Mutating a minibinder against a HAD-IIA family hydrolase

A tryptophan set in a loop, with an arginine close by, distinguished the binding site on the target, a HAD-IIA family hydrolase from Actinomycetota. The design facing it was a 66-residue minibinder. All structures and binding effects described here were computed, and none was measured.

Target sequence: MVLASGEGAVVIDLDGVVWLGGEALPGVDRAIEMLREHGIQIIFATNNSSPTIETLQTRLERVGIDAAPEEIVSSALAAVSLVPEDSSVLIFADTGVHHAGEERGFRLDPPFDAVIVGWNRSFDFDTITHASQAIRTGARFIATNDDPTHPTPTGLLPGTGAFIAAIATAAEQVPVIAGKPGAAMVALVRERSDNVAMVIGDRPSTDGAFAHALGVPFGLVRSEATPPSEIVPAIEGATLLDVVTRALGA

Starting binder sequence: MMTKEQKKVLWNLDDAMEELEGSVMKKSDDPDLRKRAEGAYWRAYDATQAVGEGKSLEEIIAILNR

Backbone model:
């Protein structure tokens, strides 16, 4: 038994755990209900920086999960948290990062204090030029995640990691990675709970490493898509419901 | 704060993307049809971003019509 009633928080990944594509995975609403019935706090943590927190909240509502905004952390929030309020920031990313930056009062005009790189389909020569020049003149280099690919229905597109490689080469600097398992995401989780009991996810290299960074057990939702890994979960199951049930000792 | 209508638009766009993925994009042997479905998928994706930005319905429709 890893989870005790009335104690702590569970950090839960979204993609591959709550939903896949646009569809809820089996038993997810029941799994969340069980955790709440046992008085366990829930923190949803995603490396998807493209949606706003309100968009994520609305998508959770569609699948029967009523989540407060403070229960949701994204790599967009993590990235902007690394930069002081009212800073000037060069943002190459989707809406989630732009919105989070706006809420921190970011200005978008040079000279830049930081560059934040996230996923966006419009990556090009000008992106590399503007980002690398800002970094070479003293801007911090921050990325939401470093995934090499971005899966789509028709195949693998370049991920943020490819954008990072191009920019880092030109800037001769590597970014701080804000998302899981990075320190910025750890800090956001700890702001919401001082008693994290478990991390549940479907990717050992990301979610397992994040559990390690938080110093807590890792619960693996395993599917045929789960990558091979030497990281050994404390608990695993085919669904979030399976993992939650085992964690509660049911 | 999303209105009830904005939530409904977001959910319909997400459903459309899922249907495009699960049908034409995965299953059709016609490359021209797959390419048109991919175009529709990414227009829907851009529209979901616009919903998140709080864009008007007119702006969202303009994205979908491109």
């Amino acid at each position: 038994m890893v989870l005790a009633s009335g104690e702590g928080a569970v950090v839960i990944d979204l993609d591959g755990v709550v939903w896949l594509g646009g569809e809820a995975l089996p038993g997810v609403d029941r799994a969340i209900e069980m955790l709440r019935e046992h008085g366990i706090q829930i923190i949803f943590a995603t490396n998807n920086s493209s949606p706003t927190i309100e968009t994520l909240q609305t998508r959770l509502e569609r699948v029967g999960i009523d989540a407060a905004p403070e229960e949701i952390v994204s790599s967009a929030l993590a990235a902007v948290s690394l930069v002081p309020e009212d800073s000037s920031v060069l943002i190459f990313a989707d809406t989630g990062v732009h919105h989070a930056g706006e809420e921190r009062g970011f200005r978008l005009d040079p000279p830049f204090d930081a560059v934040i790189v996230g996923w966006n389909r419009s990556f090009d020569f000008d992106t590399i030029t503007h980002a690398s020049q800002a970094i070479r003149t003293g801007a911090r280099f921050i990325a939401t995640n470093d995934d090499p690919t971005h899966p789509t229905p028709t195949g693998l597109l370049p991920g943020t990691g490819a954008f990072i490689a191009a920019i880092a080469t030109a800037a001769e600097q590597v970014p701080v990675i804000a998302g899981k398992p990075g320190a910025a995401m750890v800090a956001l989780v700890r702001e919401r709970s001082d008693n994290v009991a478990m991390v549940i996810g479907d990717r050992p290299s990301t979610d397992g490493a994040f559990a390690h960074a938080l110093g807590v057990p890792f619960g693996l939702v395993r599917s045929e898509a789960t990558p091979p890994s030497e990281i050994v979960p404390a608990i695993e199951g085919a669904t979030l419901l399976d993992v939650v049930t085992r964690a509660l000792g049911a | 704060m999303m209105t009830k209508e904005q939530k409904k638009v977001l959910w319909n766009l997400d459903d459309a993307m899922e249907e495009l993925e699960g049908s034409v994009m995965k299953k059709s042997d016609d490359p021209d049809l797959r390419k048109r479905a991919e175009g529709a998928y990414w227009r829907a994706y851009d529209a979901t971003q616009a919903v998140g930005e709080g864009k008007s319905l007119e702006e969202i429709i303009a994205i979908l019509n491109r």

The binder's N-terminus and first helix lay along the target helix bearing E54, T55, T58, R59, E61 and R62. Its second helix reached target W119, R121, D94 and T95. Each mutant was built on, and compared with, the best design so far, called the baseline.

The first mutant was E18I/Q49D/E53R. Binder E18 lay against the like-charged target E23, while binder Q49 and E53 hydrogen-bonded to target T95. Once these mutations were introduced, the design was predicted to bind about as tightly as before, and the baseline stayed. I18 packed against target G22 and E23, and R53 preserved the contacts with T95. D49 retained only a side-chain bond to T95, and hydrogen bonds to target S50 and T154 disappeared elsewhere. These losses may have offset the relief of charge repulsion.

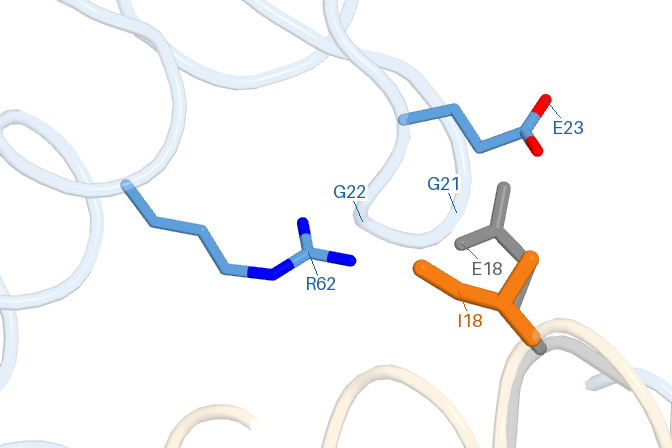
E18I, with the old side chain in gray, the new one in orange, and target G22, E23 and R62 in blue. In every panel, a dashed line is a polar contact in that particular model; a bond that most other predictions lack is treated as absent in the text.

E38S/Q49Y/E53Q altered the second helix, where E38 hydrogen-bonded to target T154, and Q49 and E53 to target T95. The prediction was that it weakened binding greatly, and it was discarded. The binder could not be placed reliably, so its new contacts were unknown. Tyrosine may have been too bulky at position 49, but its effect was not isolated.

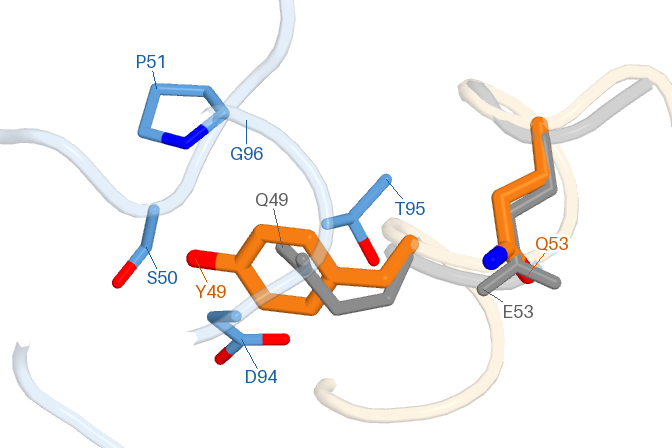
Q49Y and E53Q beside target S50, D94 and T95.

E18K/E21K/Y41E reversed the charge beside target E23 and replaced binder E21 and Y41, which both rested on target P153. In this mutant, the modelled association was far weaker than in the baseline, with no dependable binding geometry. Aromatic rings stack well on proline, so losing Y41 was one plausible cause, though either lysine could also have contributed.

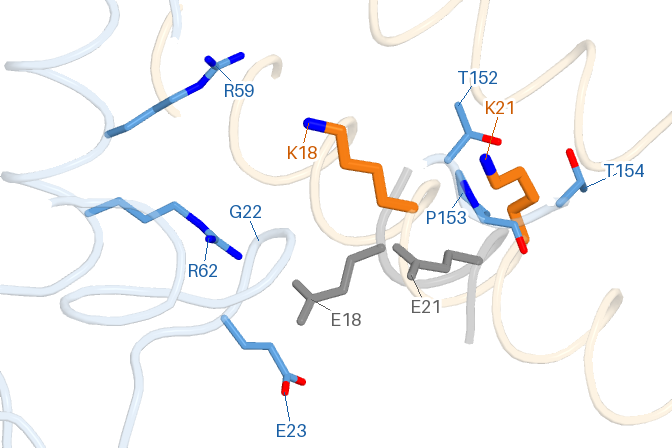
E18K and E21K, laid onto the baseline pose, near target E23, R62 and P153.

Q49F changed only the glutamine that packed against target D94 and hydrogen-bonded to the backbone and side chain of T95. Where this mutation was made, predicted affinity fell steeply, and no credible complex emerged. Phenylalanine cannot supply those hydrogen bonds, and its ring probably fitted this polar patch poorly.

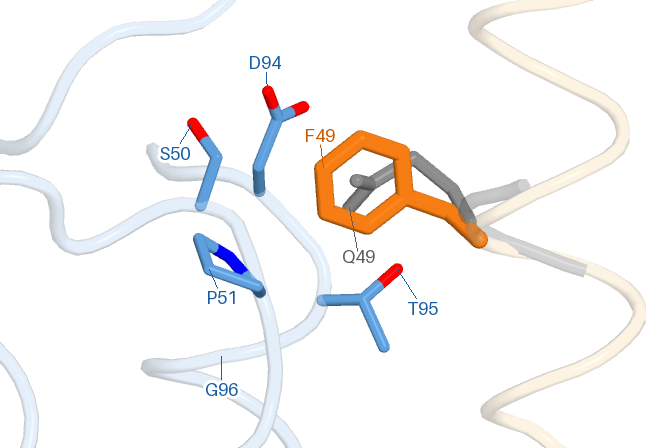
Q49F, laid onto the baseline pose, near target S50, D94 and T95.

Next came M2F/W11Y/S56T. Binder M2 lay against target E54, T55 and T58, W11 touched target T58, E61 and R62, and S56 had no consistent partner. Once these mutations were introduced, the computed interaction strengthened, and this mutant became the baseline. F2 kept the methionine's contacts, while Y11 packed against T58 and R62 without the tryptophan's hydrogen bond to T58. Binder D14 gained contact with R62, and E38 lost its hydrogen bond to target T154. The new rings may have fitted the target helix better, but the contacts did not clearly explain the gain.

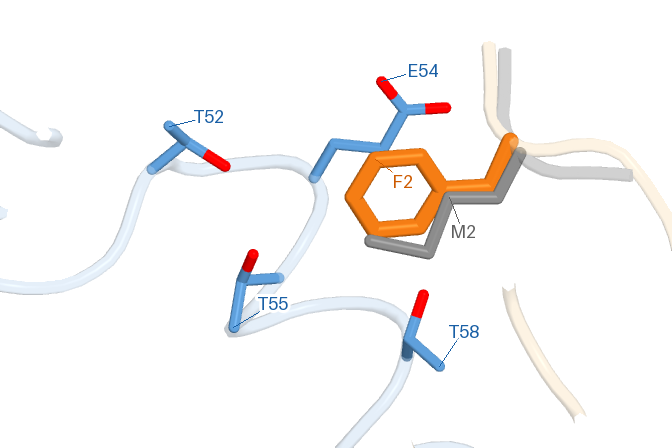
M2F beside target E54, T55 and T58.

Y11L replaced the ring lying on target T58 and R62 with a branched aliphatic group. The design became a much weaker binder in the model, and tyrosine stayed. L11 touched target T55 and T58 as the binder shifted, its N-terminus leaving target E54 for T95, H99 and E102. An aromatic ring reaching R62, as both tryptophan and tyrosine had, apparently helped to hold the helix in register.

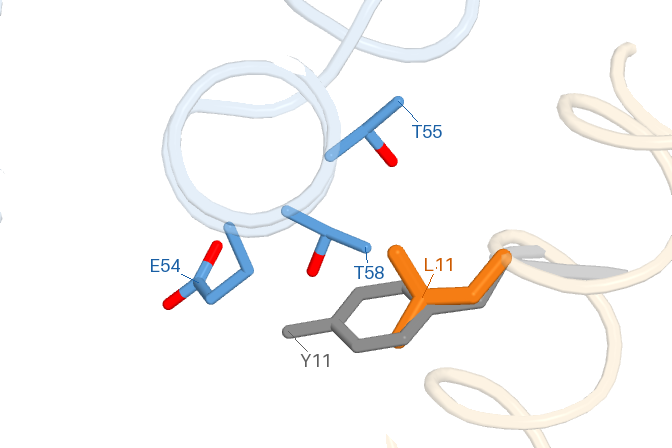
Y11L near target E54, T55 and T58, with the old binder laid onto the new pose.

In D14L/D15E/W42I, the original aspartates formed salt bridges with target R59 and R62, respectively, and W42 nestled among target W119, R121, T152 and L157. The expectation from modelling was that these mutations weakened binding severely. No trustworthy arrangement was found. Loss of a charge pair, or of the broad tryptophan surface, could each have been responsible.

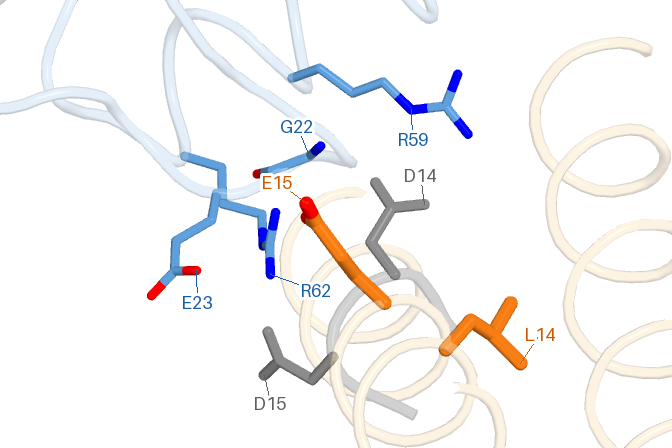
D14L and D15E, laid onto the baseline pose, near target R59 and R62.

D14L was then made alone, removing the acid that paired with target R59 and touched R62. In this mutant, predicted binding was weaker than in the baseline. L14 found no lasting partner, and the binder slid away from target E54, with its K7 now pairing with target E102. The salt bridge to R59 therefore seemed to help position the first helix.

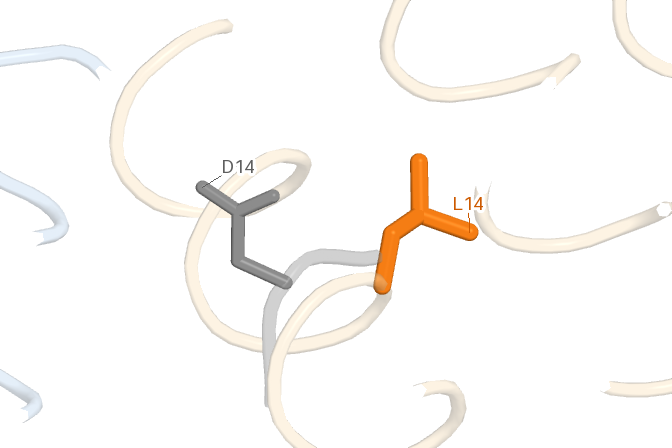
D14L, with the old binder laid onto the new pose and no target residue near enough to be drawn.

L10Y/D15E/Q49F involved both helices. Binder L10 sat on target T55 and T58, D15 paired with target R62, and Q49 hydrogen-bonded to target S50 and T95. With these mutations, computed affinity dropped sharply, and the binder's position was uncertain. Q49F had been damaging alone and may have sufficed, so little could be concluded about the other two.

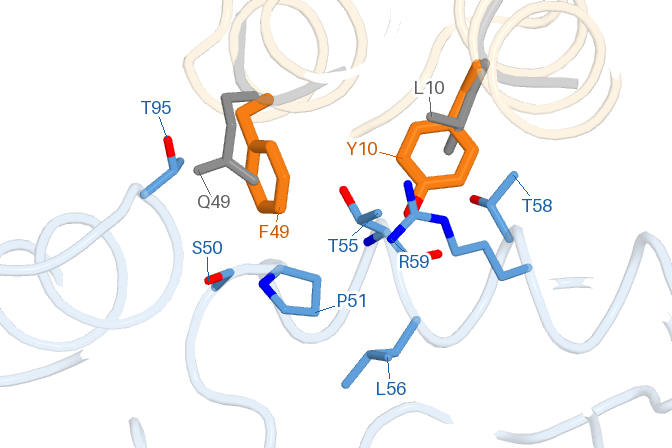
L10Y and Q49F, laid onto the baseline pose, near target S50, T55, T58 and T95.

L10I/D15S/D46E changed the leucine on target T55 and T58 and the aspartates paired with target R62 and R121. Once it was introduced, the modelled interaction weakened greatly, leaving no reliable contacts to inspect. Serine removed a charge, while the two conservative mutations altered branching and reach, and any of these might have spoiled the fit.

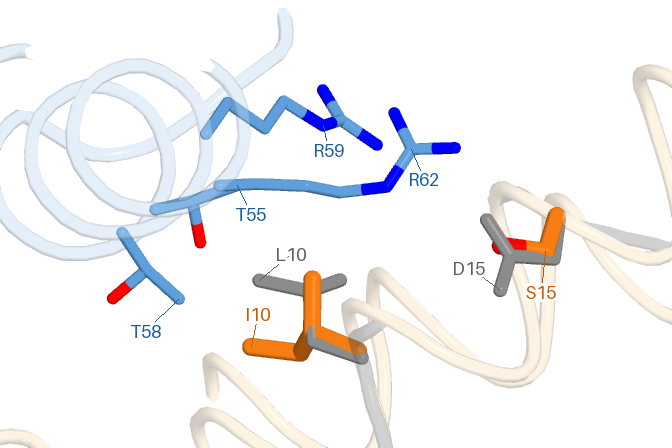
L10I and D15S, laid onto the baseline pose, near target T55, T58, R59 and R62.

G52A added a methyl group where the binder's second helix only grazed target T52, T55 and T95. The design was predicted to become a far weaker binder and had no well-defined placement. Alanine normally favors a helix more than glycine does, so the likelier explanation was steric: the helix passed too close to the target to accommodate a side chain.

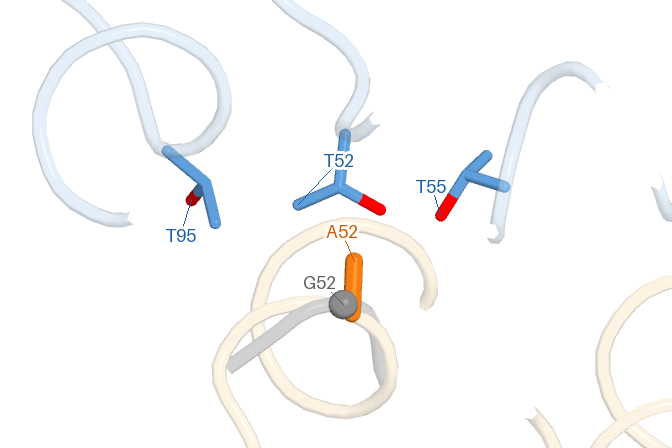
G52A, laid onto the baseline pose, near target T52, T55 and T95.

D14L/E18I/M25E lay along the first helix. In this baseline, D14 paired with target R59, E18 touched target E23 and paired with R62, and M25 rested on target P153. The calculations suggested that it weakened binding greatly, and they gave no convincing complex. Removing both acids probably compounded the cost of D14L, and glutamate may have suited the proline poorly.

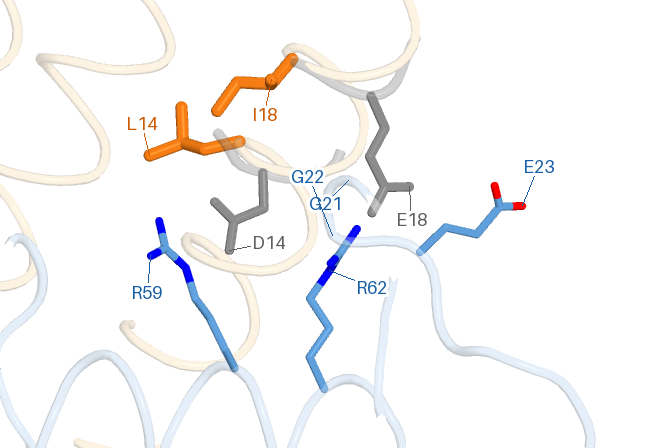
D14L and E18I, laid onto the baseline pose, near target E23, R59 and R62.

E18K by itself reversed the charge of the glutamate between target E23 and R62. In this mutant, predicted binding was stronger than in the baseline, and the mutation was carried forward. K18 gave up the salt bridge to R62 and formed one with E23, so a likely repulsion became an attraction. Binder L10 also reached target R59, and Y11 gained hydrogen bonds with target T58 and R62, although D14 no longer touched R62. The earlier loss with E18K/E21K/Y41E thus probably arose from its other mutations or its different background.

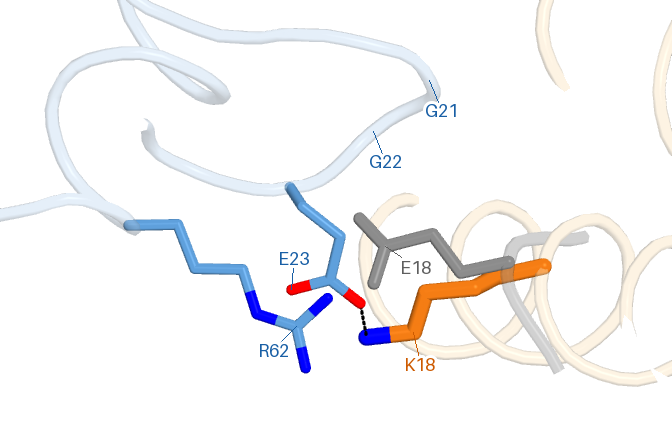
E18K beside target G22, E23 and R62.

E21D/S23E/M25L followed. Binder E21 touched target P153, M25 touched P153 and T154, and binder S23 made no regular contact. Where these mutations were made, expected affinity climbed, and all three entered the baseline. D21 and L25 both packed against P153, while binder W42 gained packing and a hydrogen bond with T154, and Y45 lost contact with target W119. Shorter side chains may have let the P153 loop settle against W42, but no single mutation could be credited.

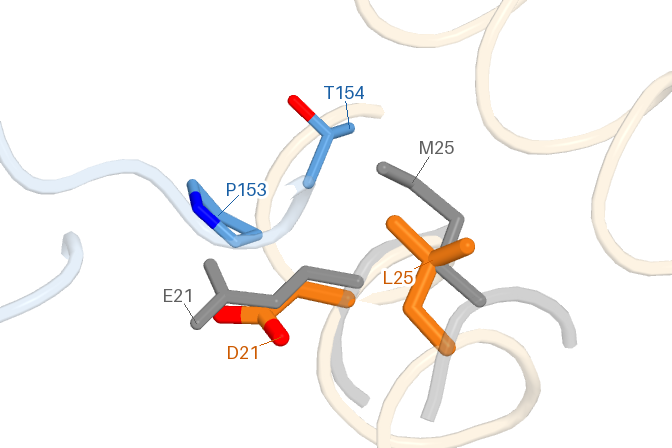
E21D and M25L beside target P153 and T154.

In M1K/L10R/Y45F, the original M1 bonded through its backbone to target E54, L10 lay on target T55, T58 and R59, and Y45 hydrogen-bonded to target S50 and D94. Once these mutations were introduced, the predicted interaction weakened drastically, and its geometry was unresolved. An arginine near R59 could have been repelled, and phenylalanine lacked the tyrosine's hydrogen-bonding hydroxyl.

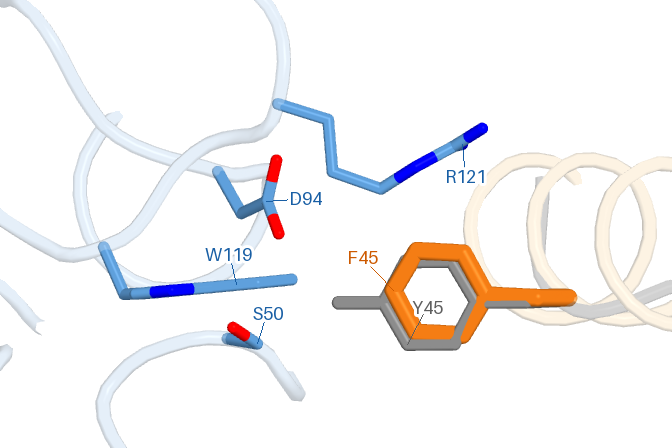
Y45F, laid onto the baseline pose, near target S50, D94, W119 and R121.

F2W/E38K/E53A replaced the ring on target E54, T55 and T58, the glutamate touching target T154, and the glutamate bonded to target T95. The design became a much weaker binder by computation, with no clear docking position. Tryptophan may have been too large, and alanine could not keep the side-chain bond to T95, but the effects could not be separated.

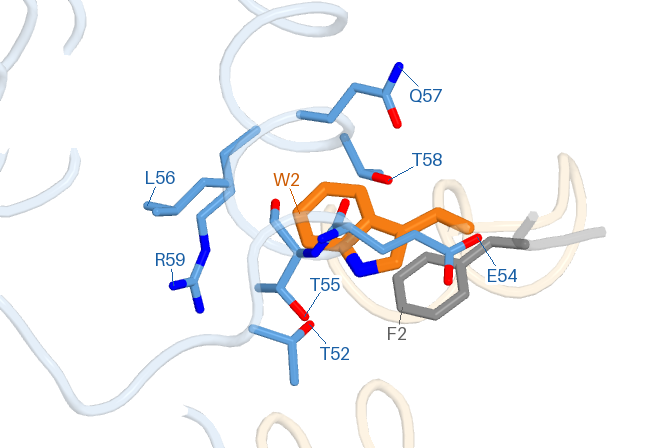
F2W, laid onto the baseline pose, near target E54, T55 and T58.

F2L/Q49D/G52D changed the same ring, the glutamine bonded to target S50 and T95, and the glycine skimming target T52, T55, T95 and H99. The prediction was that it weakened binding greatly, and no new contacts could be trusted. Since Q49D had been tolerated in the first mutant, whereas even alanine was costly at position 52, G52D was the leading suspect.

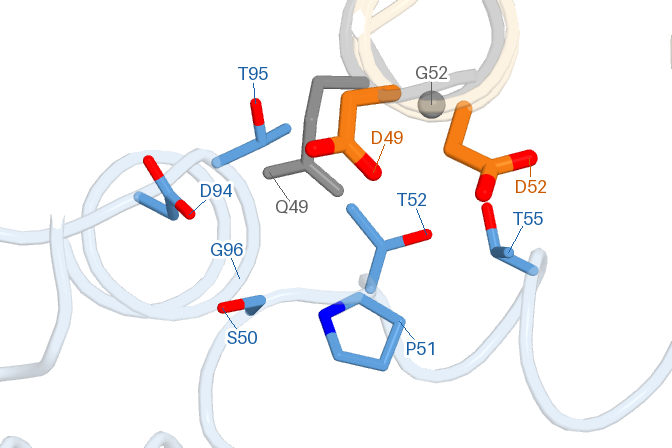
Q49D and G52D, laid onto the baseline pose, near target S50, T52, T55, D94 and T95.

K7H/Y11Q/Q49F replaced the lysine paired with target E61, the tyrosine on target T58 and R62, and the glutamine at target S50, D94 and T95. In this mutant, modelled binding was far weaker than in the baseline, and the complex was poorly defined. Q49F again offered an explanation, possibly aggravated by losing the salt bridge and the ring at position 11.

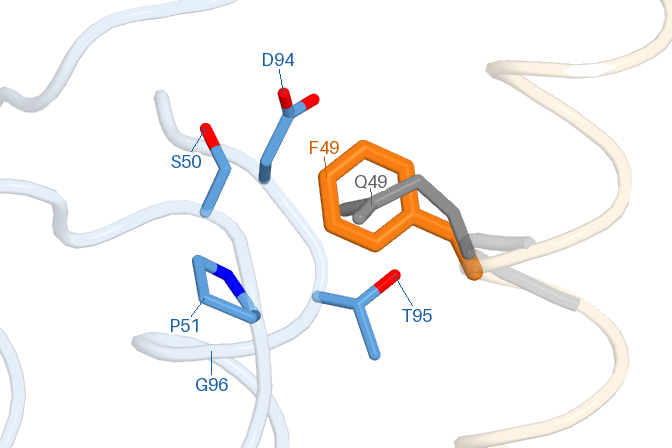
Q49F, laid onto the baseline pose, near target S50, P51, D94 and T95.

The best design overall therefore carried M2F/W11Y/E18K/E21D/S23E/M25L/S56T. It was predicted to bind far better than the starting design, and its interface was modelled with confidence.

Final binder sequence: MFTKEQKKVLYNLDDAMKELDGEVLKKSDDPDLRKRAEGAYWRAYDATQAVGEGKTLEEIIAILNR

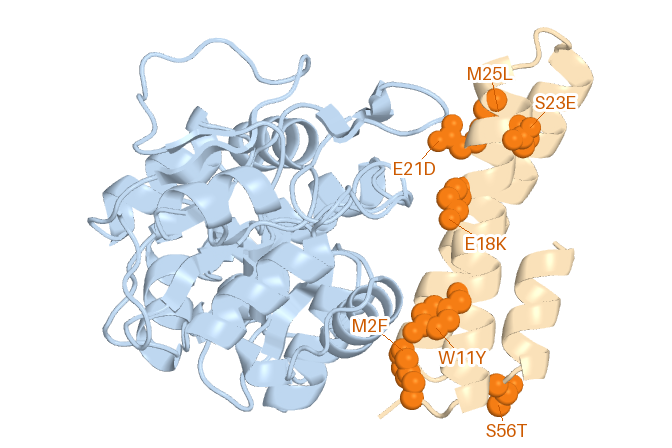
The final complex, with the target in pale blue, the binder in pale orange, and side chains that differ from the start as orange spheres.

Along the target helix, the predictions favored a binder with nonpolar packing from F2 and L10 and an aromatic ring at position 11. Around these they favored complementary charges: binder K7 and K18 facing target E61 and E23, and binder D14 and D15 facing target R59 and R62. Binder D21, L25 and Y41 covered target P153, while the large ring of W42 met target W119 and its neighbors, with binder D46 pairing with target R121. The polar patch of target S50, D94 and T95 was served by the hydrogen-bonding side chains of binder Y45, Q49 and E53, with G52 allowing a close approach.

The firmest lessons came from single mutations at binder positions 11, 14, 18, 49 and 52, while the rest depended on contacts and combined mutants. The predictions favored lysine over glutamate at 18, and they argued against leucine in place of the ring at 11 or the acid at 14, a bulky aromatic at 49, and even a small side chain at 52.